The binder covers a largely helical surface of a DUF4332 domain-containing protein from Cyanophyceae, where nonpolar side chains lie among positively charged arginines and lysines. It is a minibinder of 92 residues, folded into four helices.

Target sequence: MANFPIHQLPGISEPQAQALANLGLATTEHLRRQGKSVAQRQALAQTLAVPDRYVAKWVVLAELASLPSVGCTYNGLLLHAGVISIAQLAETATSTLYTRIKRLHVKNMQRADLCPSPDQVSTWIQQAKQAKR

Starting binder sequence: MKLSKKAKKIIDKIKDILFYIQFQLSPPDREPLIKLMDGILEVEGGGTKNSPEIVRAEIKKAKKSKKKFKDLSKDFDELIELLKELLKALEE

Computed backbone of the complex, before any changes:
Amino acid sequence: MANFPIHQLPGISEPQAQALANLGLATTEHLRRQGKSVAQRQALAQTLAVPDRYVAKWVVLAELASLPSVGCTYNGLLLHAGVISIAQLAETATSTLYTRIKRLHVKNMQRADLCPSPDQVSTWIQQAKQAKR
Amino acid sequence: MKLSKKAKKIIDKIKDILFYIQFQLSPPDREPLIKLMDGILEVEGGGTKNSPEIVRAEIKKAKKSKKKFKDLSKDFDELIELLKELLKALEE
């Protein structure tokens, strides 16, 4: 499973990343482990003075990033496409996910070189199935 | 037609609350919210003459889900209010 510095999470601010690091949560693996329960996420949200949903979002992004083919490059894209867990990704058909991603990219992007191919999407799903086992 | 800046901001808020509702549900219960997200993605990507009717349908779905998942009633109320705001923005 891949592991990244916490500041690489999409949408996290530098002060928020530093605050997590100061709590010993400097990596995506640390955040996944210490954000598993409702109580853990609520405690983090209280300490960081952010809404609970911010911590929930960071934990989901950290989980998705643990798939090497996803990383912090595509975890945010998956979240925007409605994928909120590895288990859900494992059960998603390649064509369904690619259609959602293409919808997001073609109509709102000028970076066609960043649009994942169907083969990349299939790789994400296969890694999710392996990790789910 | 392109979406207004106001409509785009409302859609981002809808995505955030849809994420949070799904996060709080067990996997079998997420299907209605996944379909709701699909409708929102269509509005975001298309921004067409069908968009207000899509949003009206999503409001009906959200109200049905609110009745089913009473523990999340406040979160569904936020979703419904944002959907109504989006509908108003699309019709301006």

All structures here, and all effects on binding, are computational predictions rather than measurements.

At the start, the binder's helix 1 lays F19, Y20 and F23 around the target's A56, while its D16 forms a salt bridge with target K57. On helix 2, R30 rests on target I84, D38 pairs with target R100, and L41 lies against target R100 and L104. Each design mutates the running best, which is initially this starting binder.

## Design 1: F23I/R30L

When F23I/R30L is introduced into the running best, predicted binding declines sharply. Beforehand, F23 lies against the target's R41, A56 and V60, and R30 against its I84; afterwards, the binder cannot be placed reliably. Branched isoleucine may be a poor substitute for a broad, flat ring, but either mutation could be responsible.

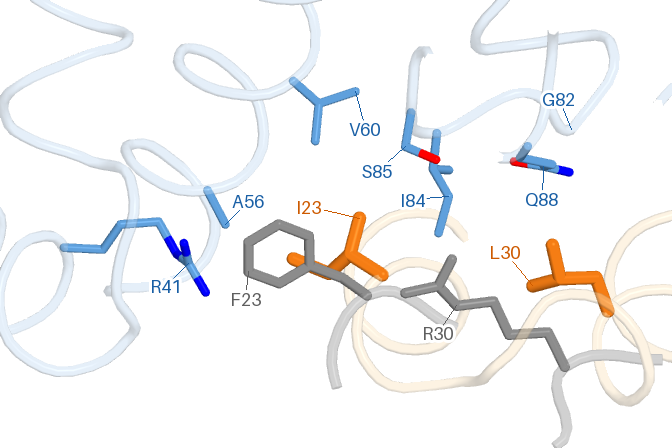
F23I/R30L near target R41, A56, V60 and I84, with old side chains gray, new ones orange and target residues blue. Dashes in these pictures mark polar contacts in a single prediction; the text goes by what most predictions agree on, which may be fewer bonds.

## Design 2: K8Y

The K8Y variant is predicted to bind the target about equally well. K8, on helix 1, has no lasting target contact, and tyrosine only grazes target K107, apparently too little to matter here. The starting binder stays the running best.

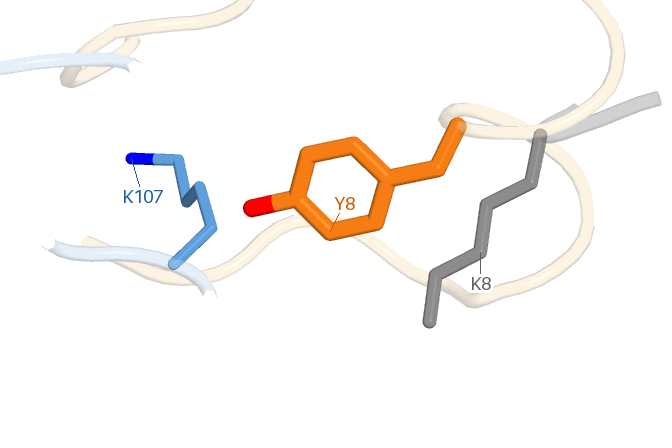
K8Y beside target K107.

## Design 3: K15R/I34V

Next comes K15R/I34V, and the resulting binder is modelled as about as tight as the running best. On helix 1, K15 only brushes target H80 and L104, whereas arginine rests against H80 and hydrogen-bonds to its backbone. On helix 2, either residue at position 34 skims target Q88 and R100. The new hydrogen bond may be worth little, or I34V may offset it. Neither mutation is kept.

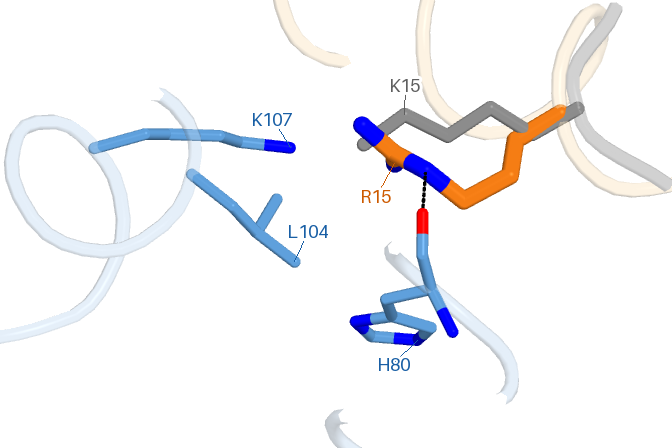
K15R with target H80, L104 and K107.

## Design 4: D38K

The binder bearing D38K is expected to stick to the target better than the running best. Reversing this charge on helix 2 removes the salt bridge with target R100, which lysine scarcely touches, so local chemistry does not explain the gain. Elsewhere, the binder's F23 gains a backbone hydrogen bond to target R41 and contact with target V59, and its Q24 meets target V38. Helix 1 may therefore sit better. D38K is carried forward.

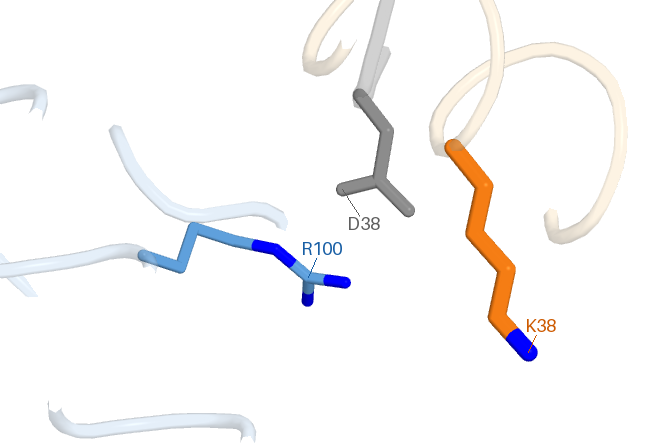
D38K beside target R100.

## Design 5: D16E/I17V/F19W

Judged against the running best, the D16E/I17V/F19W variant's predicted hold on the target is firmer. All three sites are on helix 1. D16 by now hardly reaches target K57, and glutamate, one carbon longer, makes the salt bridge. Position 17 grazes target R53 either way.

F19 lies against target A56, K57, V60, L79 and I84. Tryptophan instead meets K57, L79 and H80 and hydrogen-bonds to the L79 backbone; unlike phenylalanine, its ring carries an NH donor. Both new polar contacts plausibly help, though their effects cannot be separated. All three mutations join the running best.

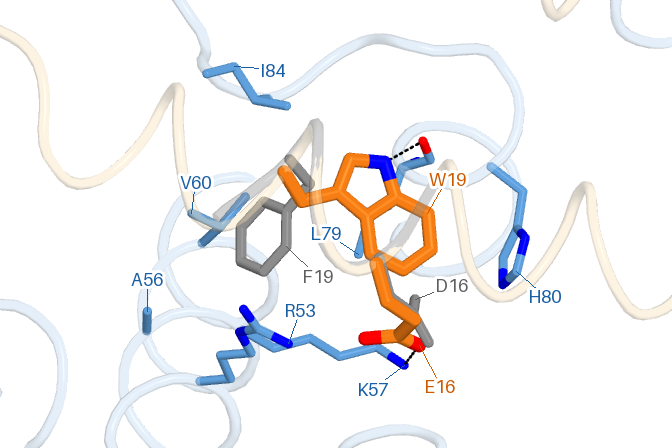
F19W and D16E with target residues including K57, L79 and H80.

## Design 6: M37L

The complex between the target and the M37L variant is computed to be much weaker than that of the running best. M37, on helix 2, brushes target G82, and leucine brushes A81 as well. The larger changes are on helix 1: K15 and W19 lose their hydrogen bonds to the target backbone at H80 and L79, and W19 trades contact with target H80 for A56. Branched leucine may alter how the helices settle, at a cost in this sequence. M37 stays.

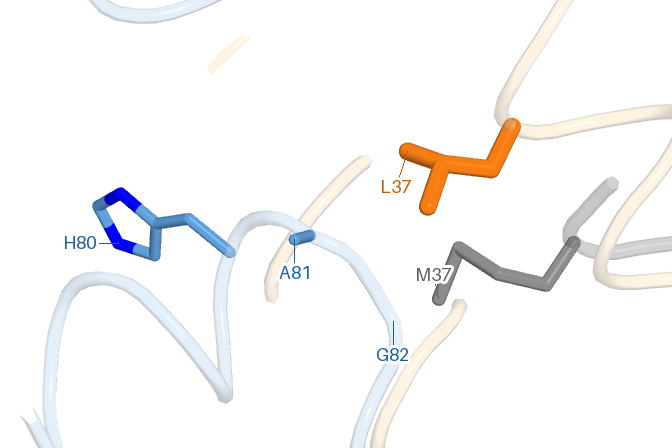
M37L near target H80, A81 and G82.

## Design 7: M1L/G45Q/D75L

When M1L/G45Q/D75L enters the running best, predicted binding falls steeply, and no dependable arrangement of the complex emerges. G45, on helix 2, sits close to target R103, where glutamine may not fit. D75L removes a salt bridge from helix 4 to target R53, while M1 has no regular partner. Crowding and lost charge pairing are both plausible causes, and the mutations are dropped.

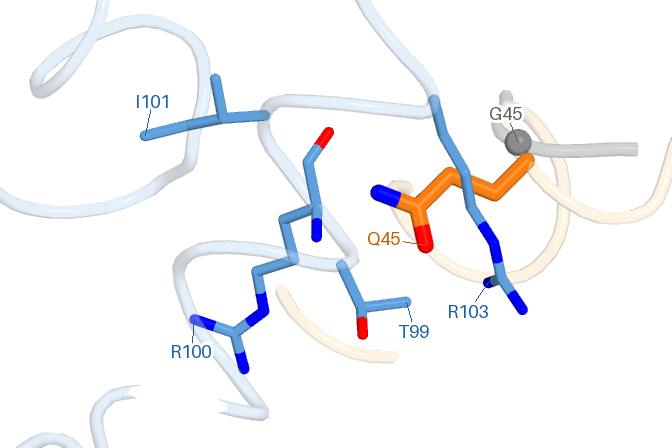
G45Q near target T99, R100, I101 and R103, with the variant laid onto the earlier design's pose.

## Design 8: M1L/Y20R/F23L

The M1L/Y20R/F23L variant is predicted to bind far worse. In the running best, Y20 lies against target D52, R53 and A56, while F23 covers target A56 and V60 and makes a backbone hydrogen bond to R41. The variant has no convincing placement. Removing two aromatic rings and putting a positive charge near target R53 probably matters more than changing the free end of the chain. The running best is unchanged.

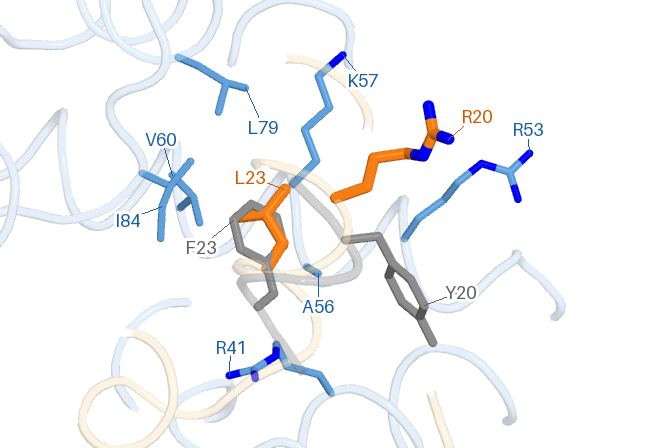
F23L and Y20R with target residues including R41, R53, A56 and V60.

## Design 9: K8Y/K38D

With K8Y/K38D under evaluation, the result is a tighter predicted binder than the running best. The binder's K8 and K38 sit near like charges, target K107 and R100 respectively. Tyrosine now leans on K107, and aspartate restores the salt bridge with R100, so relief of repulsion is a reasonable explanation.

Yet K8Y alone is neutral in design 2, and the opposite change at 38 helps in design 4. The mutations from design 5 may have changed what these sites need, or the pair may act together. Both are carried forward.

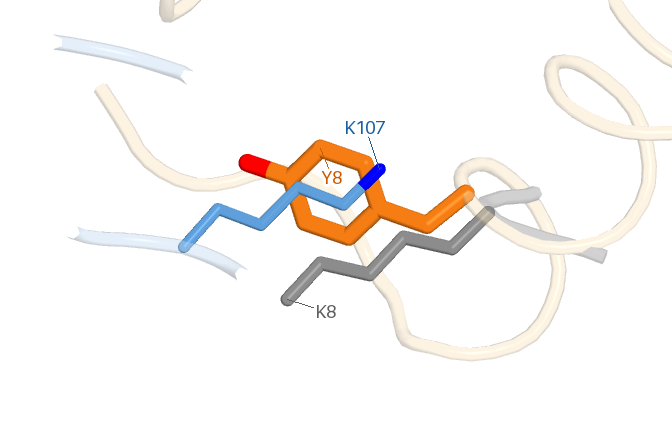
K8Y next to target K107.

## Design 10: Y20Q/D38S

The binder bearing Y20Q/D38S is expected to stick less well than the running best. Y20 rests on target D52 and R53, whereas glutamine merely skims R53. Serine hydrogen-bonds to target R100 but lacks aspartate's charge. The binder's D75 and E78 also lose their salt bridges with R53, its W19 loses the bond to target L79, and its R30 approaches the like-charged target R41. Poorer packing and charge pairing may both contribute. Neither mutation is kept.

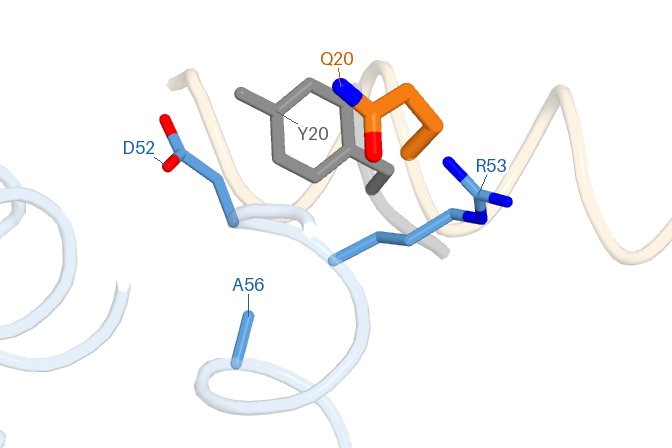
Y20Q with target D52, R53 and A56.

## Design 11: L41V/E44D

Compared with the running best, the L41V/E44D variant's modelled grip is looser. Both helix 2 side chains shorten, yet position 41 still meets target A81 and R100, and position 44 keeps its salt bridge with target K107 while adding contact with L104. The contacts do not explain the decline. Valine and aspartate generally favor helices less than leucine and glutamate do, which may contribute. L41 and E44 stay.

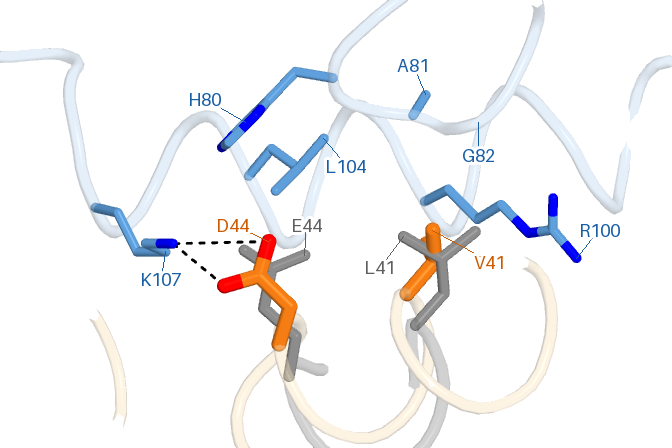
L41V/E44D with target residues including A81, R100, L104 and K107.

## Design 12: M37L

The target and the M37L variant are predicted to form a tighter complex than the running best does. As in design 6, leucine brushes target A81 and G82, and the binder's K15 and W19 lose their hydrogen bonds to the target backbone. This time the binder shifts: Y8 gains contact with target H105, and both W19 and Y20 settle on target A56.

The two M37L variants differ only at positions 8 and 38, so Y8, D38 or both apparently make the trade worthwhile. A mutation's value can depend on the sequence around it. M37L joins the running best.

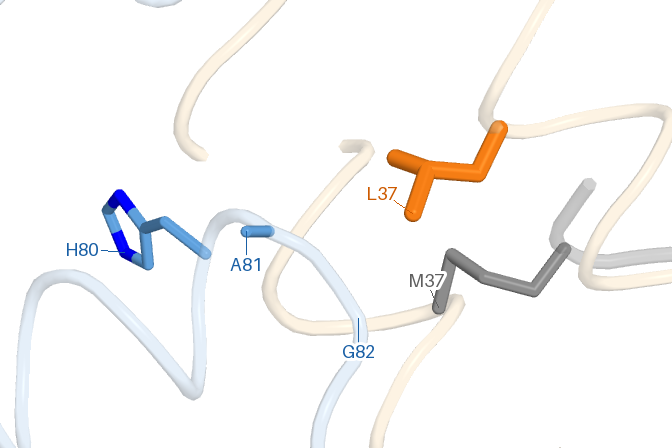
M37L beside target H80, A81 and G82.

## Design 13: Q22L/F23A

When Q22L/F23A is introduced, computed binding declines greatly, and the binder's position becomes uncertain. On helix 1, Q22 only skims target G82, I84 and Q88, whereas F23 covers target R41, A56 and V60. Alanine's methyl group cannot span that patch, making F23A the likelier cause, although it is not tested alone. The pair is discarded.

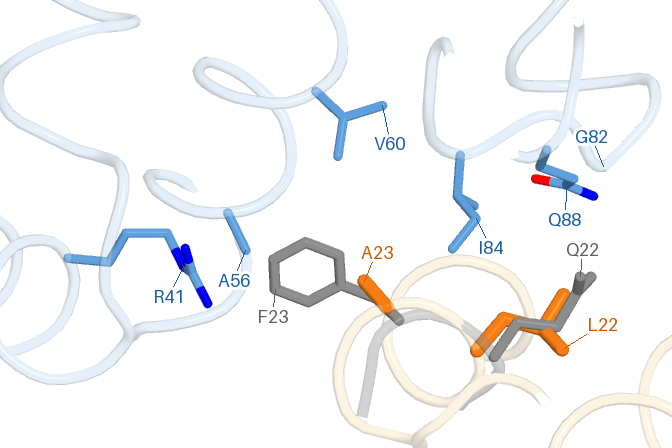
F23A and Q22L with target R41, A56, V60, G82, I84 and Q88.

## Design 14: K60E/S73A

The K60E/S73A variant binds much worse, according to the prediction. Neither site, on binder helices 3 and 4, has a steady target contact before or after. Even so, the binder's Y8 leaves target H105, its E44 leaves target L104, and its G45 loses a backbone-to-backbone hydrogen bond with target R103. The effect seems indirect, by a route the contacts do not reveal. The running best stands.

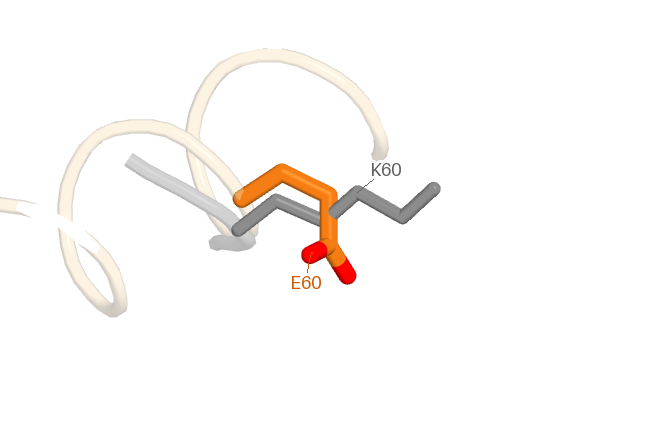
K60E, with no target residue close enough to be drawn.

## Design 15: M1S/E31G

The candidate here is M1S/E31G, and it is modelled as a far looser binder than the running best. Serine at the chain's start picks up a faint contact with target K107, and position 31 on helix 2 has no stable partner either way. The binder's Y8, L41 and E44 lose contact with target H105, R103 and L104, respectively. Flexible glycine may unsettle helix 2. Neither mutation is retained.

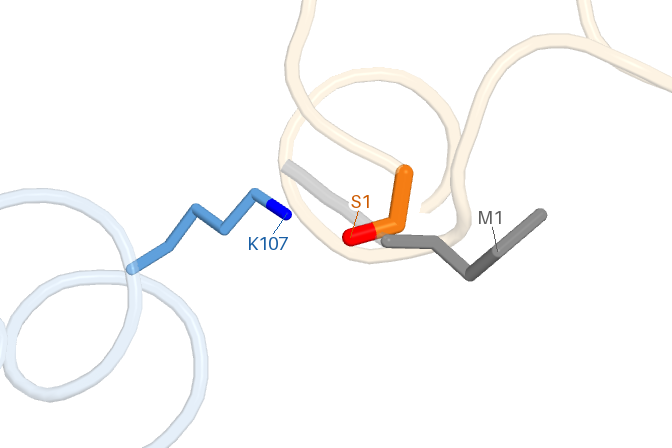
M1S near target K107.

## Design 16: M1S/F23A/D29E

The binder bearing M1S/F23A/D29E is predicted to stick far less well than the running best, and cannot be positioned with confidence. Of the replaced residues, only F23 steadily engages the target, at R41, A56 and V60. Loss of its ring is again the simplest explanation, and the mutations are set aside.

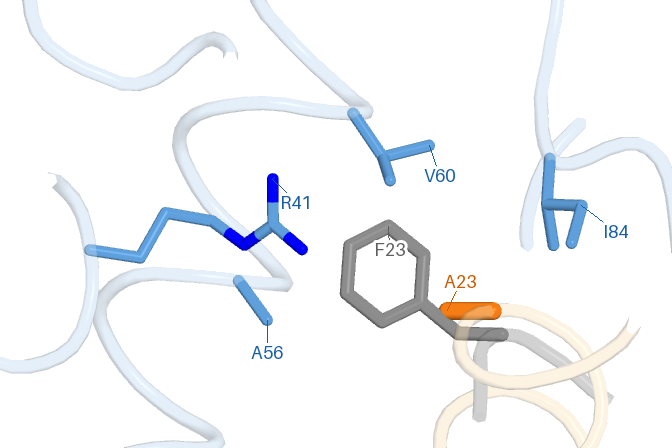
F23A with target R41, A56, V60 and I84.

## Design 17: E31G

Against the running best, the E31G variant's computed hold is much looser. Neither glutamate nor glycine steadily touches the target, yet the binder's Y8 loses target H105, and its E44 loses both target L104 and a hydrogen bond to the H105 backbone. E31G thus suffices for a large decline without M1S, consistent with glycine weakening the helix that carries E44. E31 stays.

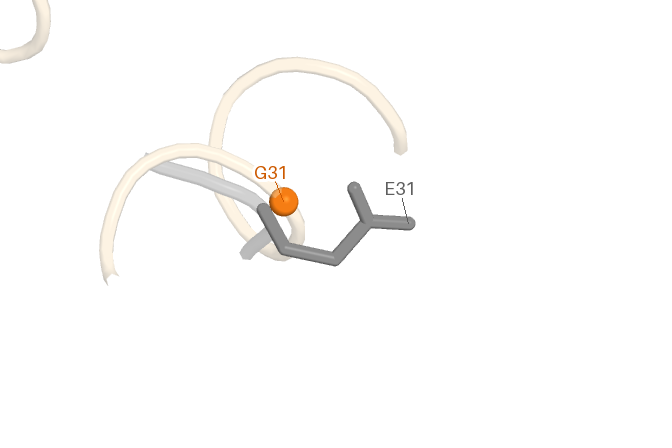
E31G, with no target residue near enough to be drawn.

## Design 18: I34V

The complex between the target and the I34V variant is predicted to be far less tight than that of the running best. Both side chains only graze target Q88 and R100, but the binder's Y8 and E44 lose the same contacts as in design 17. The smaller valine may subtly change how helix 2 sits. Its apparent harmlessness in design 3 could reflect compensation by K15R or the earlier sequence. I34 stays.

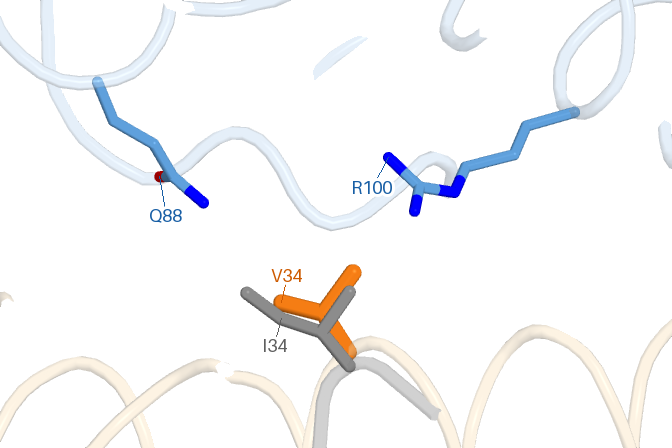
I34V beside target Q88 and R100.

## The resulting binder and its target

The overall best is design 12, which carries K8Y/D16E/I17V/F19W/M37L and has D38 restored. It is predicted to bind far better than the starting binder, through a confidently modelled interface.

Final binder sequence: MKLSKKAYKIIDKIKEVLWYIQFQLSPPDREPLIKLLDGILEVEGGGTKNSPEIVRAEIKKAKKSKKKFKDLSKDFDELIELLKELLKALEE

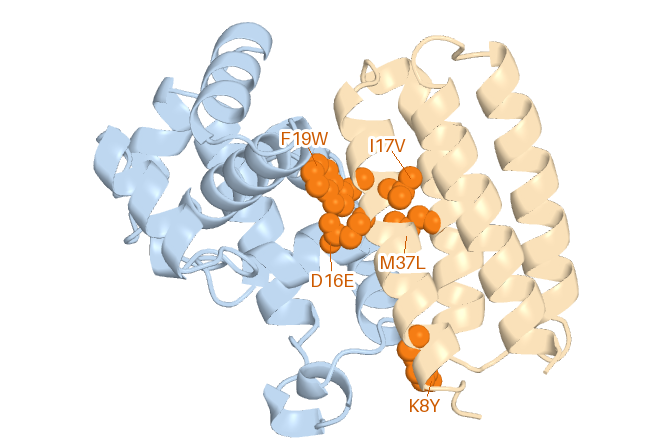
The whole final complex, with the target pale blue, the binder pale orange and side chains that differ from the start as orange spheres.

The predictions favor an aromatic face on binder helix 1: W19 against target A56, K57, L79 and I84, Y20 against R53 and A56, and F23 against R41, A56 and V60. Every design replacing F23 loses a reliable placement, although each also carries other mutations. Further along the same helix, Y8 rests on target H105.

Around these rings, the predictions generally favor acidic side chains facing the target's positive charges, with binder E16 at target K57 and binder D38 at target R100, though the preference at 38 depends on context. On helix 2, R30 lies on target I84, nonpolar L41 covers target R100 and R103, the long E44 reaches target L104 and H105, and tiny G45 bonds backbone to backbone with R103. L37 is favored only in the sequence containing Y8 and D38.

The changes to avoid, mostly judged in combination, are removing the rings at binder positions 20 and 23, shortening 41 and 44, and adding bulk at 45 while removing the acid at 75. The predictions also disfavor E31G, I34V and K60E/S73A in the final sequence, which suggests that this target needs both the contacting side chains and the helical framework that holds them in place.